# Mutations in a minibinder against the MGS-like domain of carbamoyl phosphate synthase

The target is the MGS-like domain of the carbamoyl phosphate synthase large chain from Methanosarcina barkeri.

Target sequence: NVLPLTGKVFLSIRNADKTELVDVAKKLQAAGLELMGTEGTVNYLARHGVFMDVVKKVHDGSPNVIDMMRRDEVDLIINTPTSKQSRRDGSRIRRAAVDFKVPYITTMQAAIAAAAAIETMKKGEELTIKSINEYHKEMEN

Starting binder sequence: NWANLSPKEKKELKESKAFLDKFMKEPKEPKEFKEFMKKEVPGLSKENLKELDEIVKNPQFIKLFKRAKADPSSPTGKNQLNFLARYYQRLKSQ

Computed backbone of the complex, before any changes:
Amino acid sequence: NVLPLTGKVFLSIRNADKTELVDVAKKLQAAGLELMGTEGTVNYLARHGVFMDVVKKVHDGSPNVIDMMRRDEVDLIINTPTSKQSRRDGSRIRRAAVDFKVPYITTMQAAIAAAAAIETMKKGEELTIKSINEYHKEMEN
Amino acid sequence: NWANLSPKEKKELKESKAFLDKFMKEPKEPKEFKEFMKKEVPGLSKENLKELDEIVKNPQFIKLFKRAKADPSSPTGKNQLNFLARYYQRLKSQ
Repeated sequence: NVLPLTGKVFLSIRNADKTELVDVAKKLQAAGLELMGTEGTVNYLARHGVFMDVVKKVHDGSPNVIDMMRRDEVDLIINTPTSKQSRRDGSRIRRAAVDFKVPYITTMQAAIAAAAAIETMKKGEELTIKSINEYHKEMEN
Repeated sequence: NWANLSPKEKKELKESKAFLDKFMKEPKEPKEFKEFMKKEVPGLSKENLKELDEIVKNPQFIKLFKRAKADPSSPTGKNQLNFLARYYQRLKSQ
């Protein structure tokens, strides 16, 4: 269950959690991750200048996030359910995430932590590359 | 439904449809979107023009612009067209 530094992130966020969502989404995109989400989440983010593909809710049919996981097109799922129907969708998504070994986050607190961790790991990757390049330059004279 | 809409809501729906019809015909490339919006909404503020500059440079917006043109009936395409109509109405109301 290693957090991805590349690939695609699915977002479906309840309204109560959307206050903090913009910063999370911006950090994930800045790290190079491609985002997608359900309509309500995508519309909220678009009003704040964050743009991404729309994926149908599981109960609305195909293609949805489970179809995307089957196709190996999702690397992280952040889903905070709001209703009985979205909870049922969430249970199906969680089961699929286990089967396809996709990390699954269900709280905004965890999402914030994950975005910060990804940001930190991405910066560390950049520093390591610079150090290797400087070392190689020294060996070449 | 239409019968339950206020006169203001009916006007906005008609304006949005006309705007989207023009959008599908006129700006062919994402970089043309700012000039298109300036034509559709005269008198945009400096803040709105700066916002438009940011939007047209955004790689994800560029992708969605192309999706809305190429496949307007897809979930992403339809949602993007709806966003553009709402954005137009917001700018007009300022």

Every structure and every effect on binding reported here comes from computation, not experiment.

## Trial 1: F61S/R86N

The predicted consequence of F61S/R86N for complex formation is a large gain. In binder helix 4, F61 rests against target F51, which the smaller serine only grazes. In helix 5, R86 hardly reaches target N43, whereas asparagine forms a hydrogen bond with it.

The binder also shifts. Its N58 and Q60 leave target F51, its I55 settles against target G49 and F51, and its E51 forms a salt bridge with target K26. Removing a bulky ring may permit this new seating, but neither mutation can be credited alone. Both are carried forward in the running best.

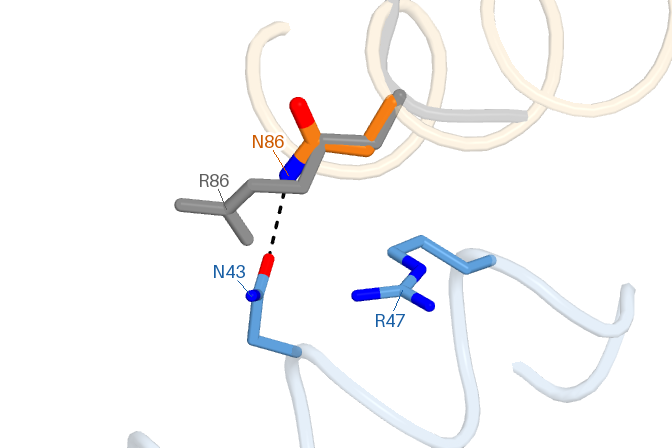
R86N beside target N43 and R47, with the old binder laid onto the new pose; the old side chain is gray, the new one orange and the target residues blue. Dashes in these pictures mark polar contacts in a single prediction; a bond that most other predictions lack is treated as absent in the text.

## Trial 2: L64W

L64W, when placed in the running best, shifts predicted binding unfavorably. The tryptophan, in helix 4, keeps leucine's contacts with target F51 and M52 and adds a hydrogen bond to the M52 backbone. However, binder Q60 loses its packing against target L35 and M52, and binder K63 loses its salt bridge with target E34. The large ring seems to fit at its neighbors' expense, and leucine stays.

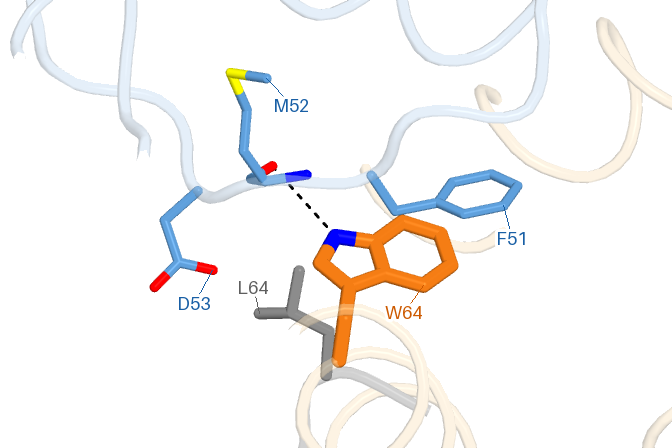
L64W with target F51, M52 and D53.

## Trial 3: Q80L/F83Y

For the binder carrying Q80L/F83Y, the modelled association is about on par with the running best. Both positions lie in helix 5. Leucine cannot make the hydrogen bond from Q80 to the backbone of target M52, and it only brushes that residue. Tyrosine keeps the contacts of F83 with target V42, N43, A46 and V54 but not F51. The salt bridge from binder E51 to target K26 also goes. The contacts do not explain why these losses cost so little. Neither mutation is kept.

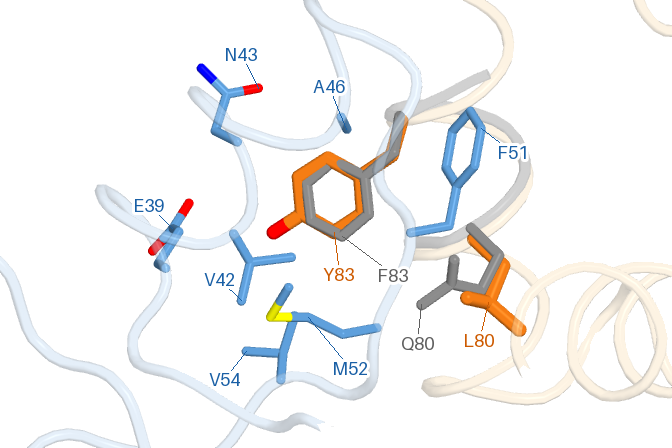
F83Y and Q80L with target E39, V42, N43, A46, F51, M52 and V54.

## Trial 4: Q60W

The computed change in binding for Q60W is a large decrease. Q60, in helix 4, forms hydrogen bonds with target Q29 and the backbone of target L35 while lying against target E34, L35 and M52. With tryptophan, the binder has no reliable placement. A rigid indole probably cannot replace a slender side chain whose amide both donates and accepts hydrogen bonds. Glutamine is retained.

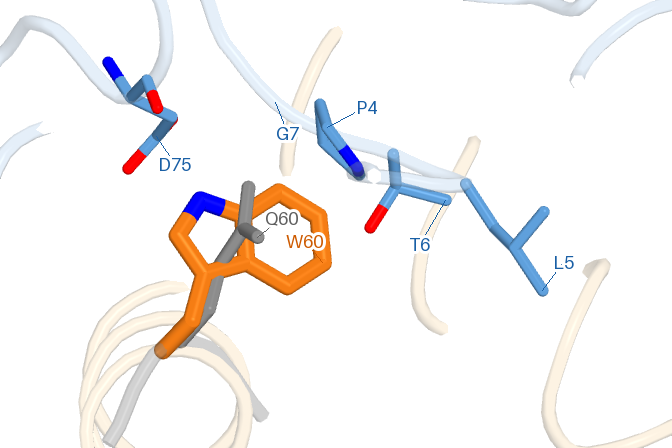
Q60W, with the old binder laid onto the new pose, and target P4, L5, T6, G7 and D75.

## Trial 5: Y87G

The predicted effect of Y87G on binding is strongly detrimental. From helix 5, Y87 covers target H48, G49 and F51, and without it the position of the binder becomes uncertain. Glycine removes a broad packing surface and also tends to destabilize helices, so either effect could contribute. Tyrosine stays.

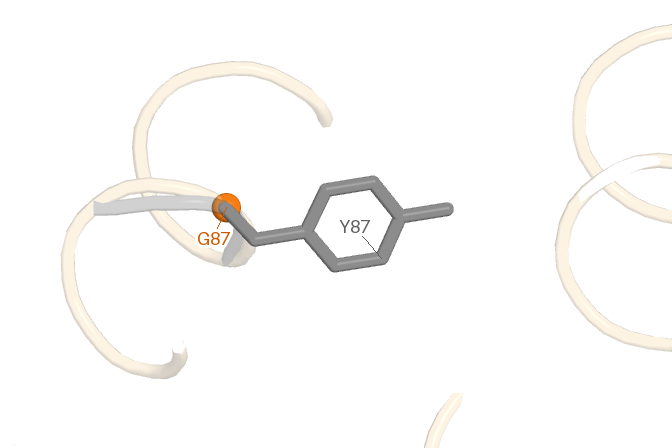
Y87G, with the old binder laid onto the new pose and no target residue close enough to draw.

## Trial 6: Q60G/N86Y

Q60G/N86Y brings a large loss in predicted complex formation. Glycine removes the side chain that reaches target Q29 and L35, while tyrosine replaces the asparagine bonded to target N43. No trustworthy pose emerges. The result for Q60W makes position 60 the likelier cause, although the two mutations are not separated here. Both are discarded.

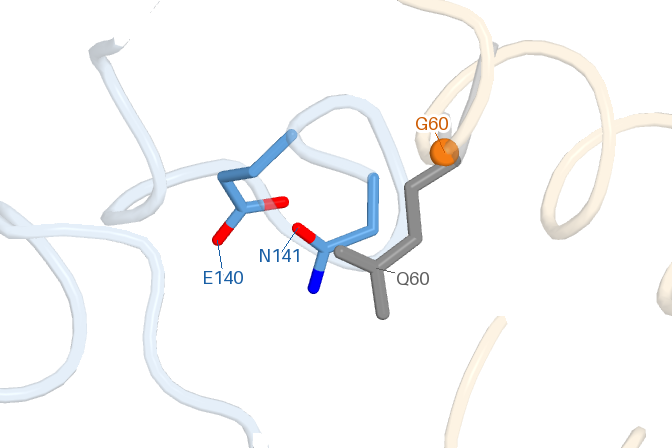
Q60G, with the old binder laid onto the new pose, and target E140 and N141.

## Trial 7: Q80F

Placed in the running best, Q80F shifts computed binding favorably. This helix 5 position trades its hydrogen bond to the backbone of target M52 for packing against target F51. Binder N58 gains contact with target Q29, while binder N86 loses its hydrogen bond to target N43. An aromatic ring plausibly covers target F51 in a way that leucine, tried here alongside F83Y, does not. Q80F joins the running best.

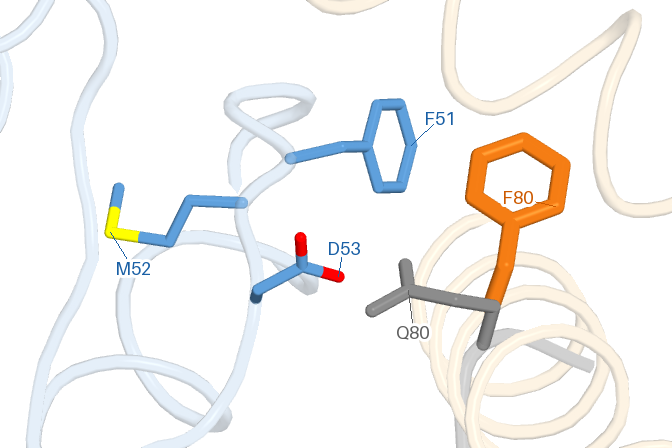
Q80F with target F51, M52 and D53.

## Trial 8: Q60N/F83V

With Q60N/F83V, the predicted association is strongly disfavored relative to the running best. N60 bonds to the backbone of target L33 and L35, but lacks glutamine's hydrogen bond to target Q29 and its packing against target E34, L35 and M52. V83 still meets target A46 and F51 but no longer reaches V42. The salt bridges from binder E51 and E54 to target K26 disappear, although binder K63 gains one with target D53. Either shortened side chain could be responsible, and neither is kept.

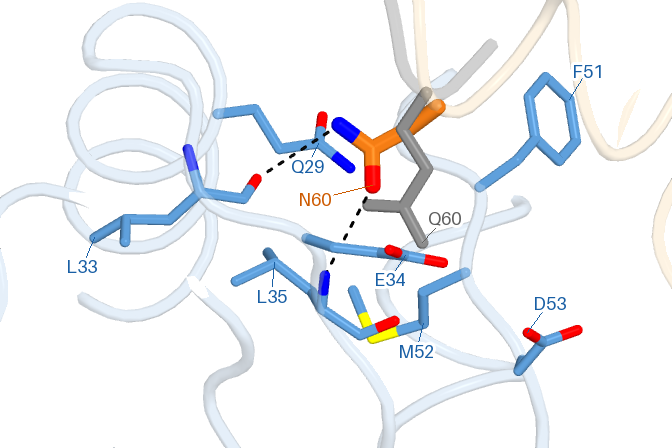
Q60N with target Q29, L33, E34, L35, F51, M52 and D53.

## Trial 9: N58S

For N58S, the computed change in binding is essentially none. N58, in the loop before helix 4, touches target Q29 and forms a hydrogen bond with it, whereas serine scarcely reaches that far. Binder L84 meanwhile gains contact with target F51. The hydrogen bond may be worth little, or the new packing may offset its loss. Asparagine remains.

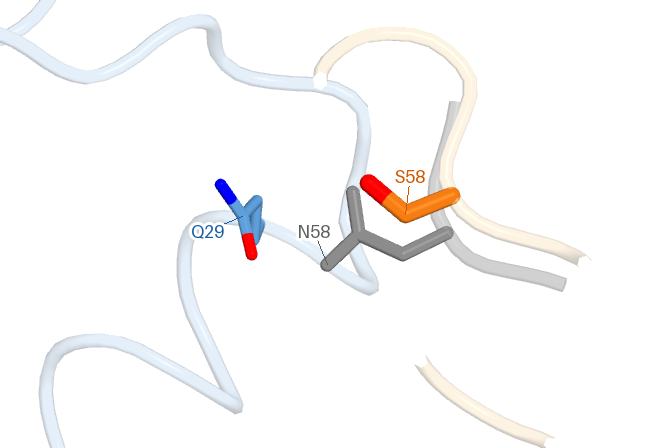
N58S with target Q29.

## Trial 10: L84W

The effect of L84W on modelled binding is severely detrimental. In the running best, L84 of helix 5 only skims target F51, and with tryptophan there the complex cannot be placed with confidence. A light contact need not mean spare room, and the indole may be too large for this space. Leucine is retained.

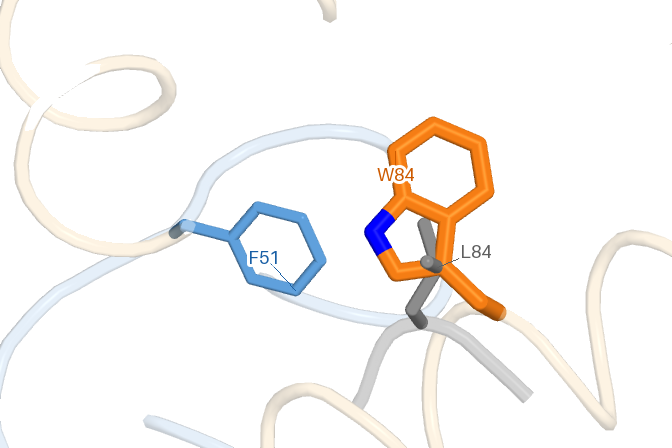
L84W with target F51.

## Trial 11: L84W/R90E

The expected consequence of L84W/R90E for complex formation is a large loss. R90, in helix 5, lies against target R47 and H48 and forms a hydrogen bond to the R47 backbone, a bond that glutamate cannot donate. Neither new residue holds a steady contact with the target. The binder shifts, losing its salt bridges to target K26 and the contact of its I55 with target G49. Because L84W alone is already very damaging, the share of R90E is unknown. The pair is dropped.

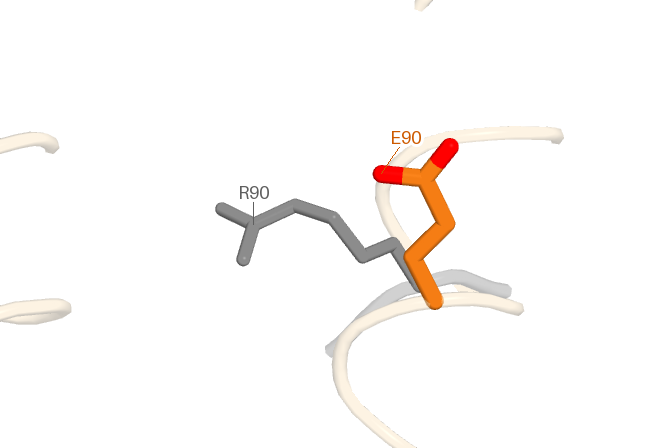
R90E, with the old binder laid onto the new pose and no target residue near enough to draw.

## Trial 12: Q60N

Q60N, introduced alone into the running best, shifts predicted binding very unfavorably. The contacts of glutamine with target Q29, E34, L35 and M52 give way to packing against target F51. The binder moves, again losing its salt bridges to target K26. Asparagine offers the same amide on a chain one methylene shorter, which suggests that reach matters as much as polar chemistry. This mutation could account for the loss in trial 8 without F83V. Q60 stays.

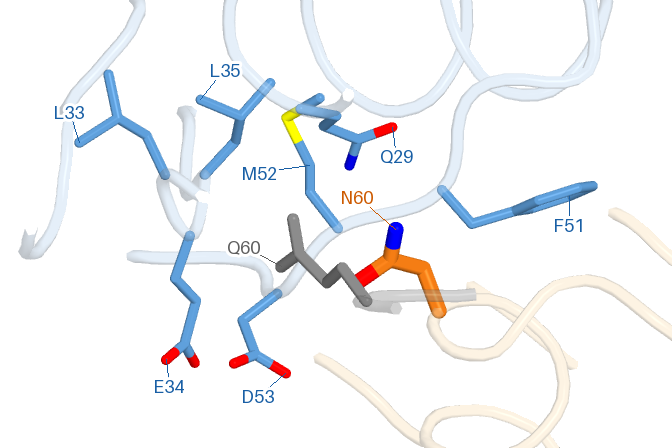
Q60N among target Q29, L33, E34, L35, F51, M52 and D53.

## Trial 13: F83Q

For the binder carrying F83Q, the computed association is favored over the running best. Glutamine preserves the ring's contacts with target V42, A46 and F51 and adds a hydrogen bond to the backbone of target M52. Along helix 5, binder N79 gains contact with target V54, and binder N82 and N86 bond to target N43.

Glutamine appears long enough to pack while also satisfying a polar backbone group. It restores a link to the target M52 backbone of the kind given up with Q80F. F83Q is carried forward.

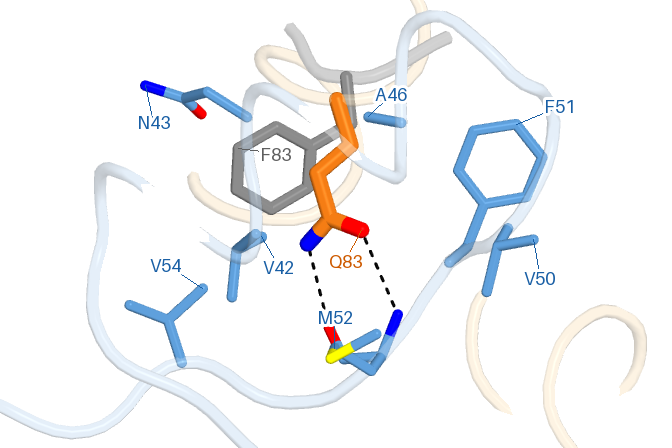
F83Q with target V42, N43, A46, V50, F51, M52 and V54.

## Trial 14: N58T

The predicted change in binding for N58T is negligible. Threonine replaces the loop's hydrogen bond to target Q29 with simple packing, and binder K63 gains packing against target E34. Together with N58S, this suggests that the position tolerates several small polar residues. The running best keeps asparagine.

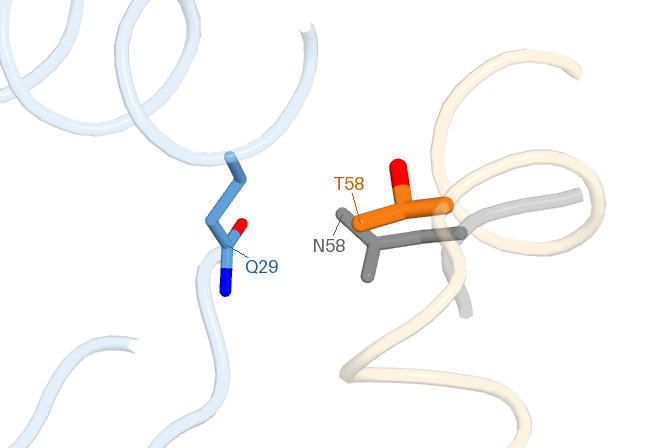
N58T with target Q29.

## Trial 15: D71N/N86E

The modelled effect of D71N/N86E on binding is about neutral. Binder position 71 lies in a loop and makes no lasting target contact in either form. In helix 5, E86 still touches target N43 but exchanges the hydrogen bond for a salt bridge with target R47. The two polar interactions may be of similar value, since charged groups pay a price for shedding water. Neither mutation is adopted.

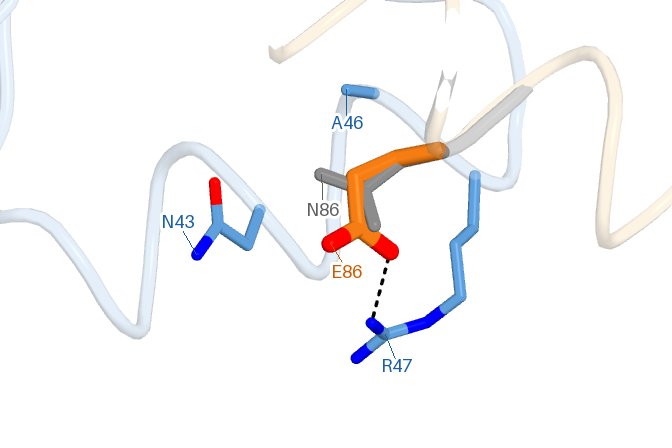
N86E with target N43, A46 and R47.

## The design carrying F61S/Q80F/F83Q/R86N

The best design overall is that of trial 13, which combines F61S/R86N, Q80F and F83Q. It is predicted to bind far better than the starting design, and its interface is modelled with confidence.

Final binder sequence: NWANLSPKEKKELKESKAFLDKFMKEPKEPKEFKEFMKKEVPGLSKENLKELDEIVKNPQSIKLFKRAKADPSSPTGKNFLNQLANYYQRLKSQ

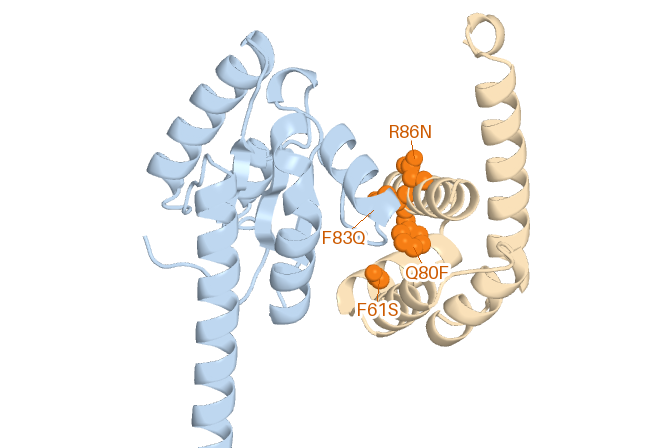
The whole final complex, with the target pale blue, the binder pale orange and the side chains that differ from the start as orange spheres.

## What this target wants from a binder

The predictions favor a nonpolar cover around target F51, supplied by aliphatic side chains at binder positions 55, 64 and 84 and aromatic rings at 80 and 87. They also favor long polar side chains that reach the target's backbone: binder Q60 to target L35, binder Q83 to target M52, and binder R90 to target R47, although the last is not tested alone. Serine at binder position 61 and asparagine at 86 are favored as a pair.

Around this center, binder K63 and R67 pair with target E34 and D53, and binder N82 and N86 bond to target N43. Binder position 58 accepts serine or threonine, and position 86 appears to accept glutamate.

The predictions disfavor tryptophan at binder positions 64 and 84, glycine at 87, and every replacement tried for Q60, even the closely related asparagine. An added hydrogen bond or a larger ring appears to help when it leaves the contacts of binder Q60 and the cover over target F51 intact.